# Shaping a minibinder for 5-formyltetrahydrofolate cyclo-ligase

The target is 5-formyltetrahydrofolate cyclo-ligase, an enzyme of folate metabolism, from Sphingorhabdus lutea. Its site combines a short helix and the loops around it with a pair of strands and their connecting turn.

Target sequence: MGNHVYKDIIEQKKLLRHKLREKRNKFVSALPPSILNIAFTNVPRPLLQICQDKMDRKSPIAAFYAPMGSEADPLKLAQFLSQQDIQIALPRIFNKEAGLMNFHLLNPNDLFSNLEIGPFGAAEPHKDAPICSPDIIFTPLIGFNRLGARLGQGGGFYDRAFAALPQCVKIGIGWSIQEESKIPIDIHDISLDYILTEREYIEI

Starting binder, 79 residues: MSDFEKLEKVKEKMEERLIEKGKEELLEELDEVMPILKFWAESLTLEEVGEKLTNNFNGGENIEKFGFESREELLEVFR

Every structure and every effect on binding here is computed, not measured. Replacements are made in the binder, and each mutant is compared with the baseline, the best design so far.

## Helix 2 and the periphery

Swap in F39L/W40P and the binder ends up a far weaker one in the prediction, with no reliable placement on the target. In the starting design, binder Phe39 lies against target Pro44, Leu196 and Glu198 through Tyr201. Binder Trp40 reaches target Ile38, Pro44 and their neighbors, and hydrogen bonds to target Asn42 and the Glu198 backbone. Both aromatic rings go at once, and proline probably distorts helix 2, so the loss cannot be assigned to either replacement.

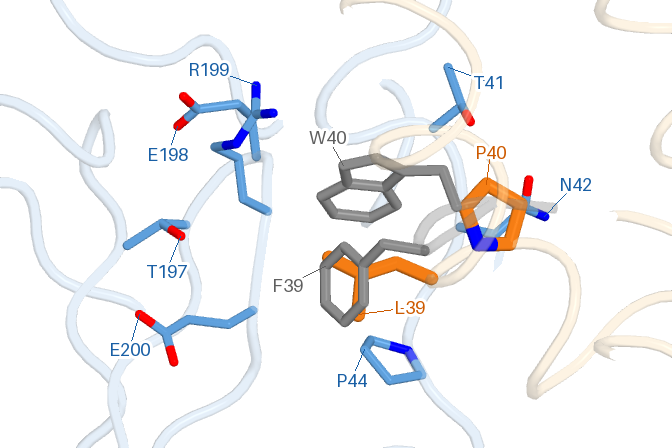
F39L/W40P beside target Asn42, Pro44 and Glu198, with old side chains gray, new ones orange and target residues blue. In every panel, a dashed line is a polar contact in that particular model; a bond that most other predictions lack is treated as absent in the text.

What F68Y produces is essentially unaltered predicted binding. Neither ring at this binder loop position keeps steady contact with the target, so the added hydroxyl has no evident partner there. Phe68 stays.

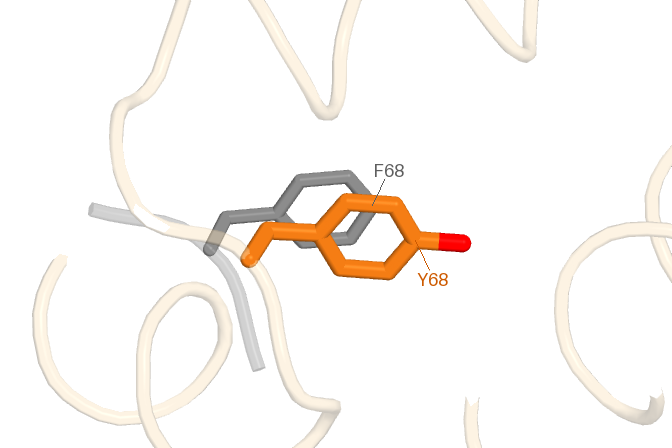
F68Y, with no target residue near enough to draw.

Introducing E47K is predicted to raise binding, and this mutant becomes the baseline. Binder position 47, in helix 3, makes no lasting target contact with either charge. Binder Lys52, however, gains a hydrogen bond to target Thr41. The charge reversal may act indirectly, through electrostatics or the seating of the helix.

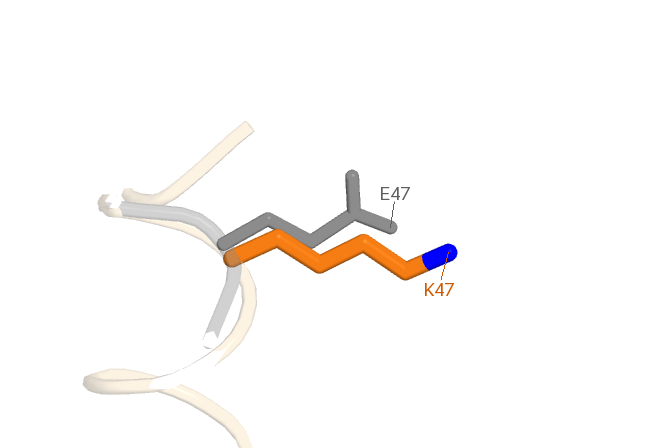
E47K, with no target residue in drawing range.

## Contacts along target Pro32 to Asn42

Incorporating K52N/N62Q reduces computed affinity, and the pair is dropped. Binder Lys52 hydrogen bonds to target Asn37 and Thr41, whereas the shorter Asn52 holds no steady contact. Binder Asn62 rests against target Pro33 and Ser34 and bonds to the Ser34 backbone, but Gln62 only grazes them. Either loss could matter.

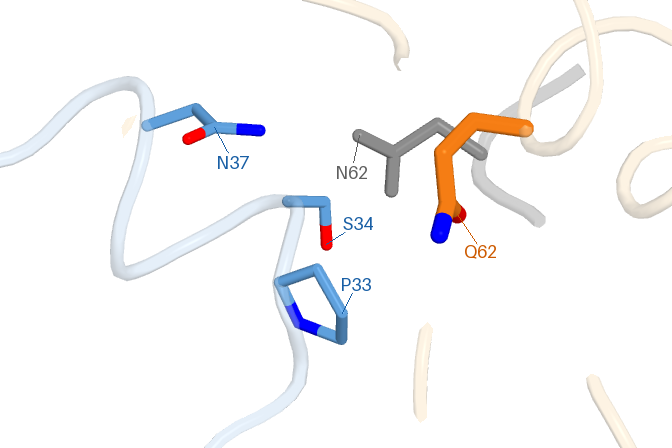
N62Q near target Pro33, Ser34 and Asn37.

Swap in L44Q and the modelled binder is much weaker, with no dependable bound arrangement. Binder Leu44 sits in the loop after helix 2, against target Asn42. A polar amide might seem a fair match for that neighbor, but the result suggests that leucine's nonpolar bulk supports the contact or the binder's own fold. Leu44 stays.

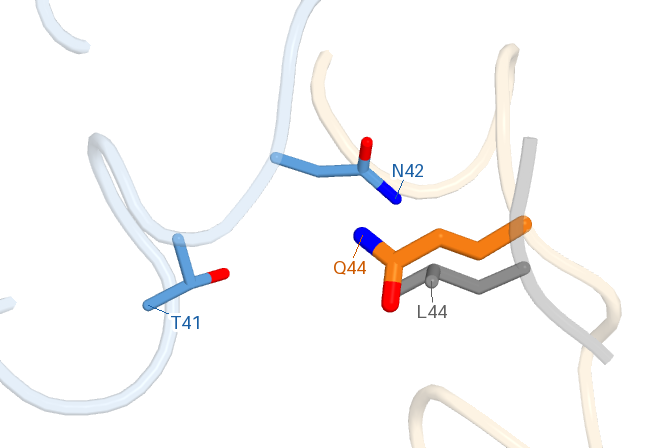
L44Q beside target Thr41 and Asn42.

What V33I/S43P produces is far weaker predicted binding, so neither replacement is kept. Binder Val33 nestles against target Pro32 and Ile35, while the larger Ile33 merely brushes target Ser34. Binder Pro43 still touches target Asn42 but lacks the serine's hydrogen bond to it, and may strain the end of helix 2. A new salt bridge from binder Glu42 to target Arg45 does not make up for the combined damage.

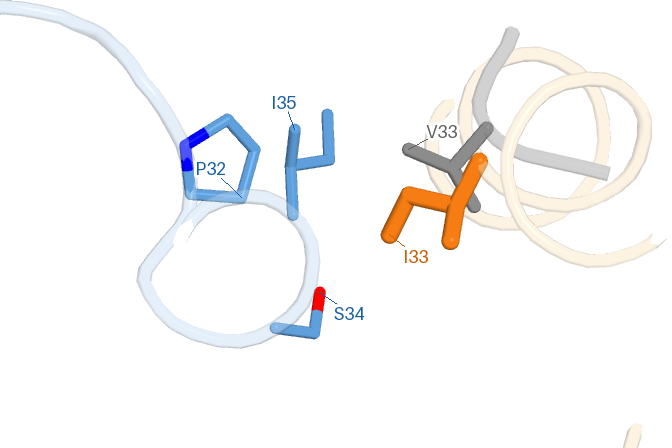
V33I near target Pro32, Ser34 and Ile35.

Introducing N62Q alone sharply lowers modelled binding, and the baseline stands. Binder Gln62 keeps contact with target Pro33 but loses Ser34, including the backbone hydrogen bond. Bonds from binder Lys52 to target Thr41 and from binder Leu53 to target Asn37 also disappear. In this pose, the extra methylene seems to disturb a fit that suits asparagine.

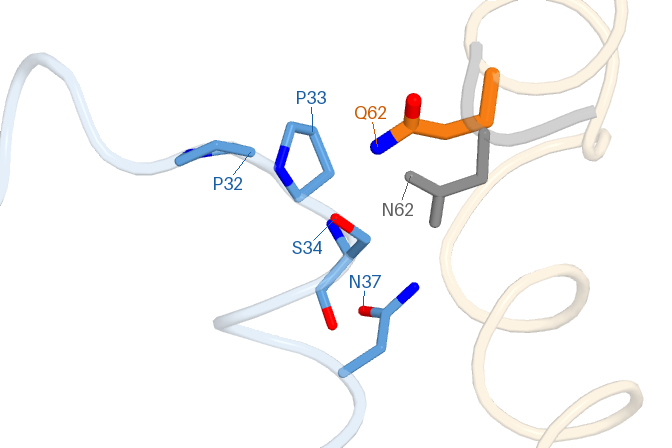
N62Q with target Pro32, Pro33, Ser34 and Asn37.

Incorporating E32L/K52N is expected to boost affinity, and both replacements enter the baseline. Binder Glu32 only skims target Arg199, whereas Leu32 settles against target Pro32 and Ile35, a nonpolar patch suited to leucine. Binder Asn52 retains a hydrogen bond to target Thr41. The pose also shifts: binder Glu29 now bonds to target Ser34, binder Val33 meets target Ile38, and binder Pro35 meets target Arg199. The new hydrophobic contact is a plausible cause, though neither replacement is tested alone.

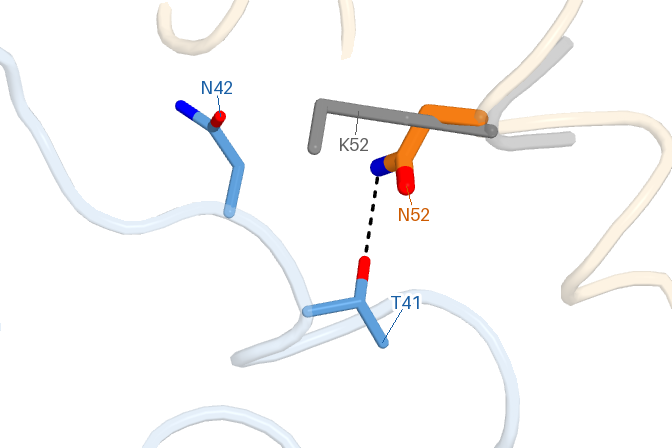
K52N by target Thr41 and Asn42, with the old binder overlaid on the new pose.

## Helices 3 and 4 and the aromatic pair

Swap in P35N/N56F and the binder is predicted to be far weaker, with no credible docked position, so the pair is discarded. In the baseline, binder Pro35 leans on target Arg199, while binder Asn56 lies against target Ile38 and Thr41 and hydrogen bonds to target Lys76. Phenylalanine cannot make that bond and may be too bulky, but the change at position 35 could also contribute.

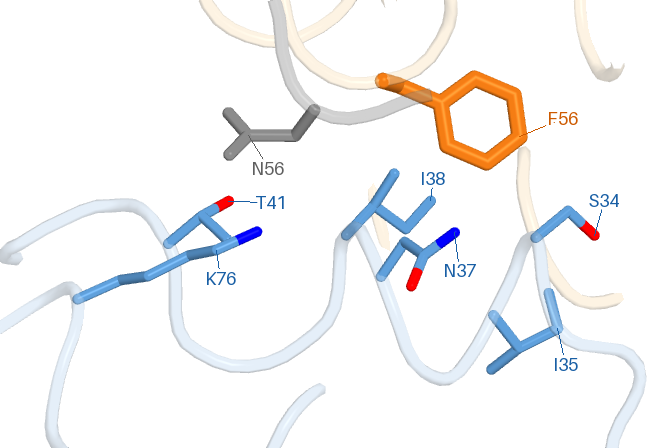
N56F among target Asn37, Ile38, Thr41 and Lys76, with the mutant overlaid on the earlier pose.

What N62Q produces on this baseline is tighter predicted binding, and it is carried forward. Binder Asn62 and Gln62 both simply touch target Ser34, so the contacts do not explain the gain. They do suggest why the earlier penalty is gone: in the shifted pose, asparagine no longer has a hydrogen bond to lose.

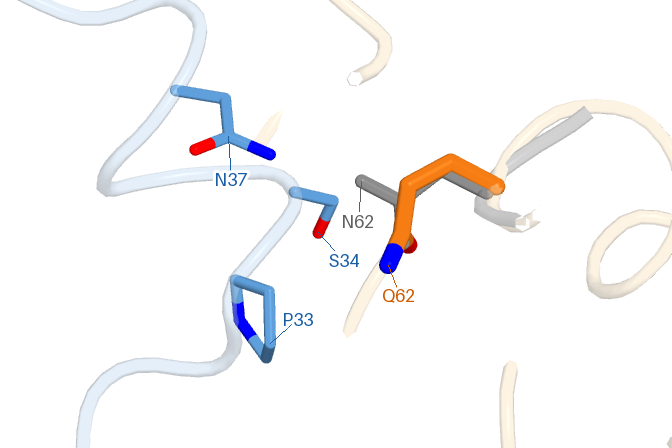
N62Q next to target Pro33, Ser34 and Asn37.

Introducing W40L lowers computed binding, so Trp40 stays. The binder's indole lies across target Ile38 and Asn42, while leucine makes only glancing contact with target Thr41 and Asn42. Binder Asn56 also loses touch with target Ile38. Hydrophobicity alone appears insufficient here without the reach of the large ring.

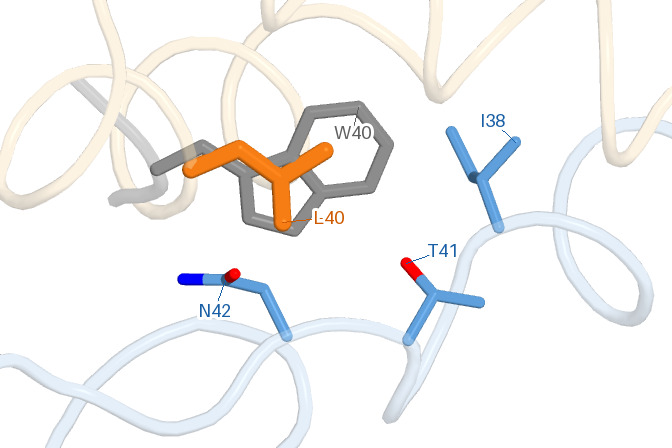
W40L with target Ile38, Thr41 and Asn42.

Incorporating N56S leaves predicted affinity about the same, and the baseline keeps Asn56. Binder Ser56 still touches target Ile38 but gives up target Thr41 and the bond to Lys76, and binder Asn52 loses its bond to target Thr41. These polar links seem dispensable here, which makes the missing Lys76 bond an unlikely sole cause of the P35N/N56F result.

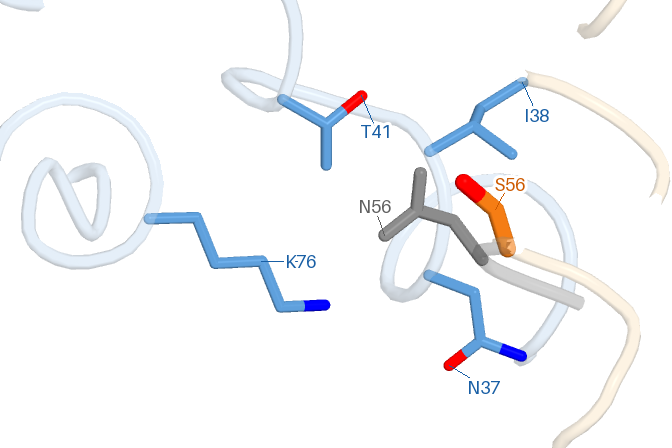
N56S near target Asn37, Ile38, Thr41 and Lys76.

## The target's strands and the loop at Arg45

Swap in F39L and the binder is modelled to bind much like the baseline, which keeps Phe39. The phenylalanine spans target Pro44, Leu196 and Glu198 through Tyr201, whereas leucine reaches only target Arg199 and Glu200. A broad footprint is evidently not always an essential one. This points toward W40P in the opening mutant's loss, although the baseline has changed since then.

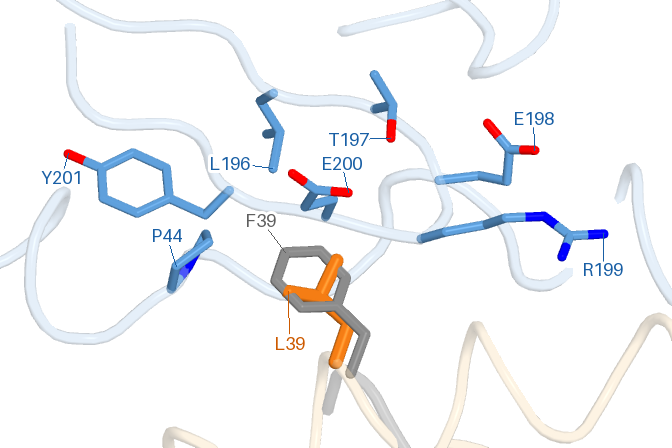
F39L against target Pro44 and Leu196 through Tyr201.

What P35V/F68Y produces is tighter computed binding, and this mutant becomes the baseline. Binder Val35 touches target Arg199 just as proline does, and binder Tyr68 stays clear of the target, so no new contact accounts for the gain. Valine restores a backbone NH within helix 2 and may steady it. The earlier neutral result for F68Y fits that reading, but comes from a different baseline.

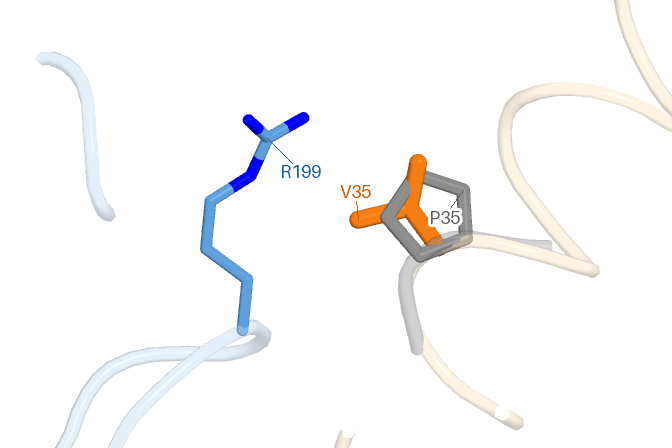
P35V beside target Arg199.

Introducing S43G/N52Q is predicted to lower binding, and the pair is not kept. Binder Ser43 now lies against target Pro44 and Arg45 and hydrogen bonds to Arg45. Glycine preserves only the bond made by its own backbone, and may loosen the helix end. Binder Gln52 adds a bond to the backbone of target Thr41, while binder Asn56 loses target Lys76. Removing the serine side chain is a likely cost, though it is not isolated.

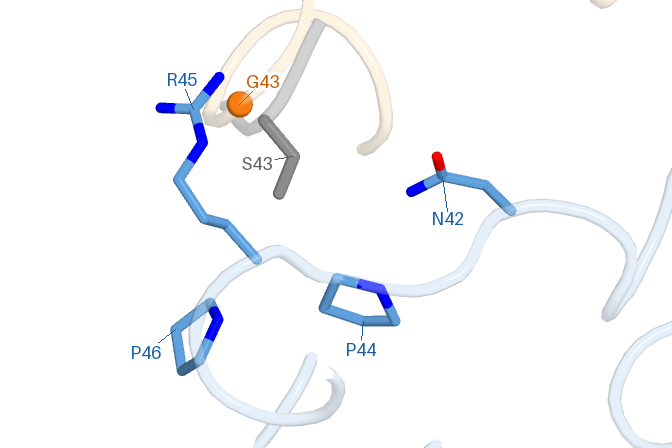
S43G with target Asn42, Pro44, Arg45 and Pro46.

## The resulting interface

The best design is the P35V/F68Y mutant, which carries E32L/P35V/E47K/K52N/N62Q/F68Y relative to the start. Its interface is confidently modelled, and its predicted binding is far stronger than the starting binder's.

Final sequence: MSDFEKLEKVKEKMEERLIEKGKEELLEELDLVMVILKFWAESLTLKEVGENLTNNFNGGEQIEKFGYESREELLEVFR

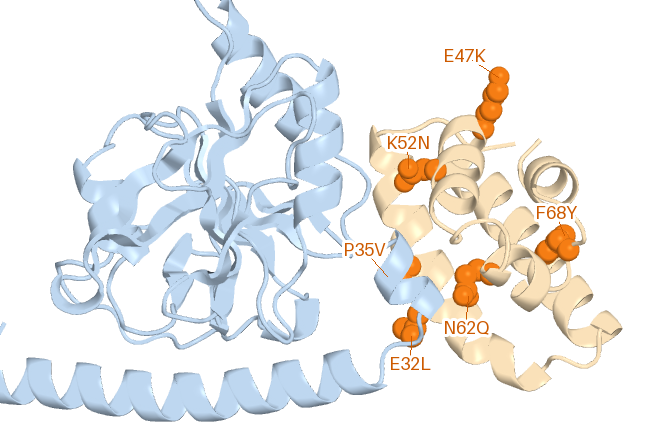
The final complex, with the target pale blue, the binder pale orange and side chains that differ from the start as orange spheres.

The predictions favor a nonpolar face on helix 2, with binder Leu32, Val33 and Ile36 covering target Ile35 and Ile38. They favor a large aromatic at binder position 40 and leucine at 44, both against target Asn42. Binder position 39 accepts phenylalanine or leucine at the target's strands, with valine at 35 beside target Arg199.

Around this core, the favored design has small polar side chains: binder Ser43 at target Arg45, binder Asn52 at target Thr41, and asparagine or serine at binder position 56. Lysine is preferred to glutamate at binder position 47, despite making no steady contact. Binder position 62 depends on the pose, favoring asparagine while it bonds to the target Ser34 backbone and glutamine after the shift.

The clearest changes to avoid are leucine in place of binder Trp40 and glutamine in place of binder Leu44. Proline at binder position 40 or 43, glycine at 43 and phenylalanine at 56 are also suspect, though each appears only alongside another replacement.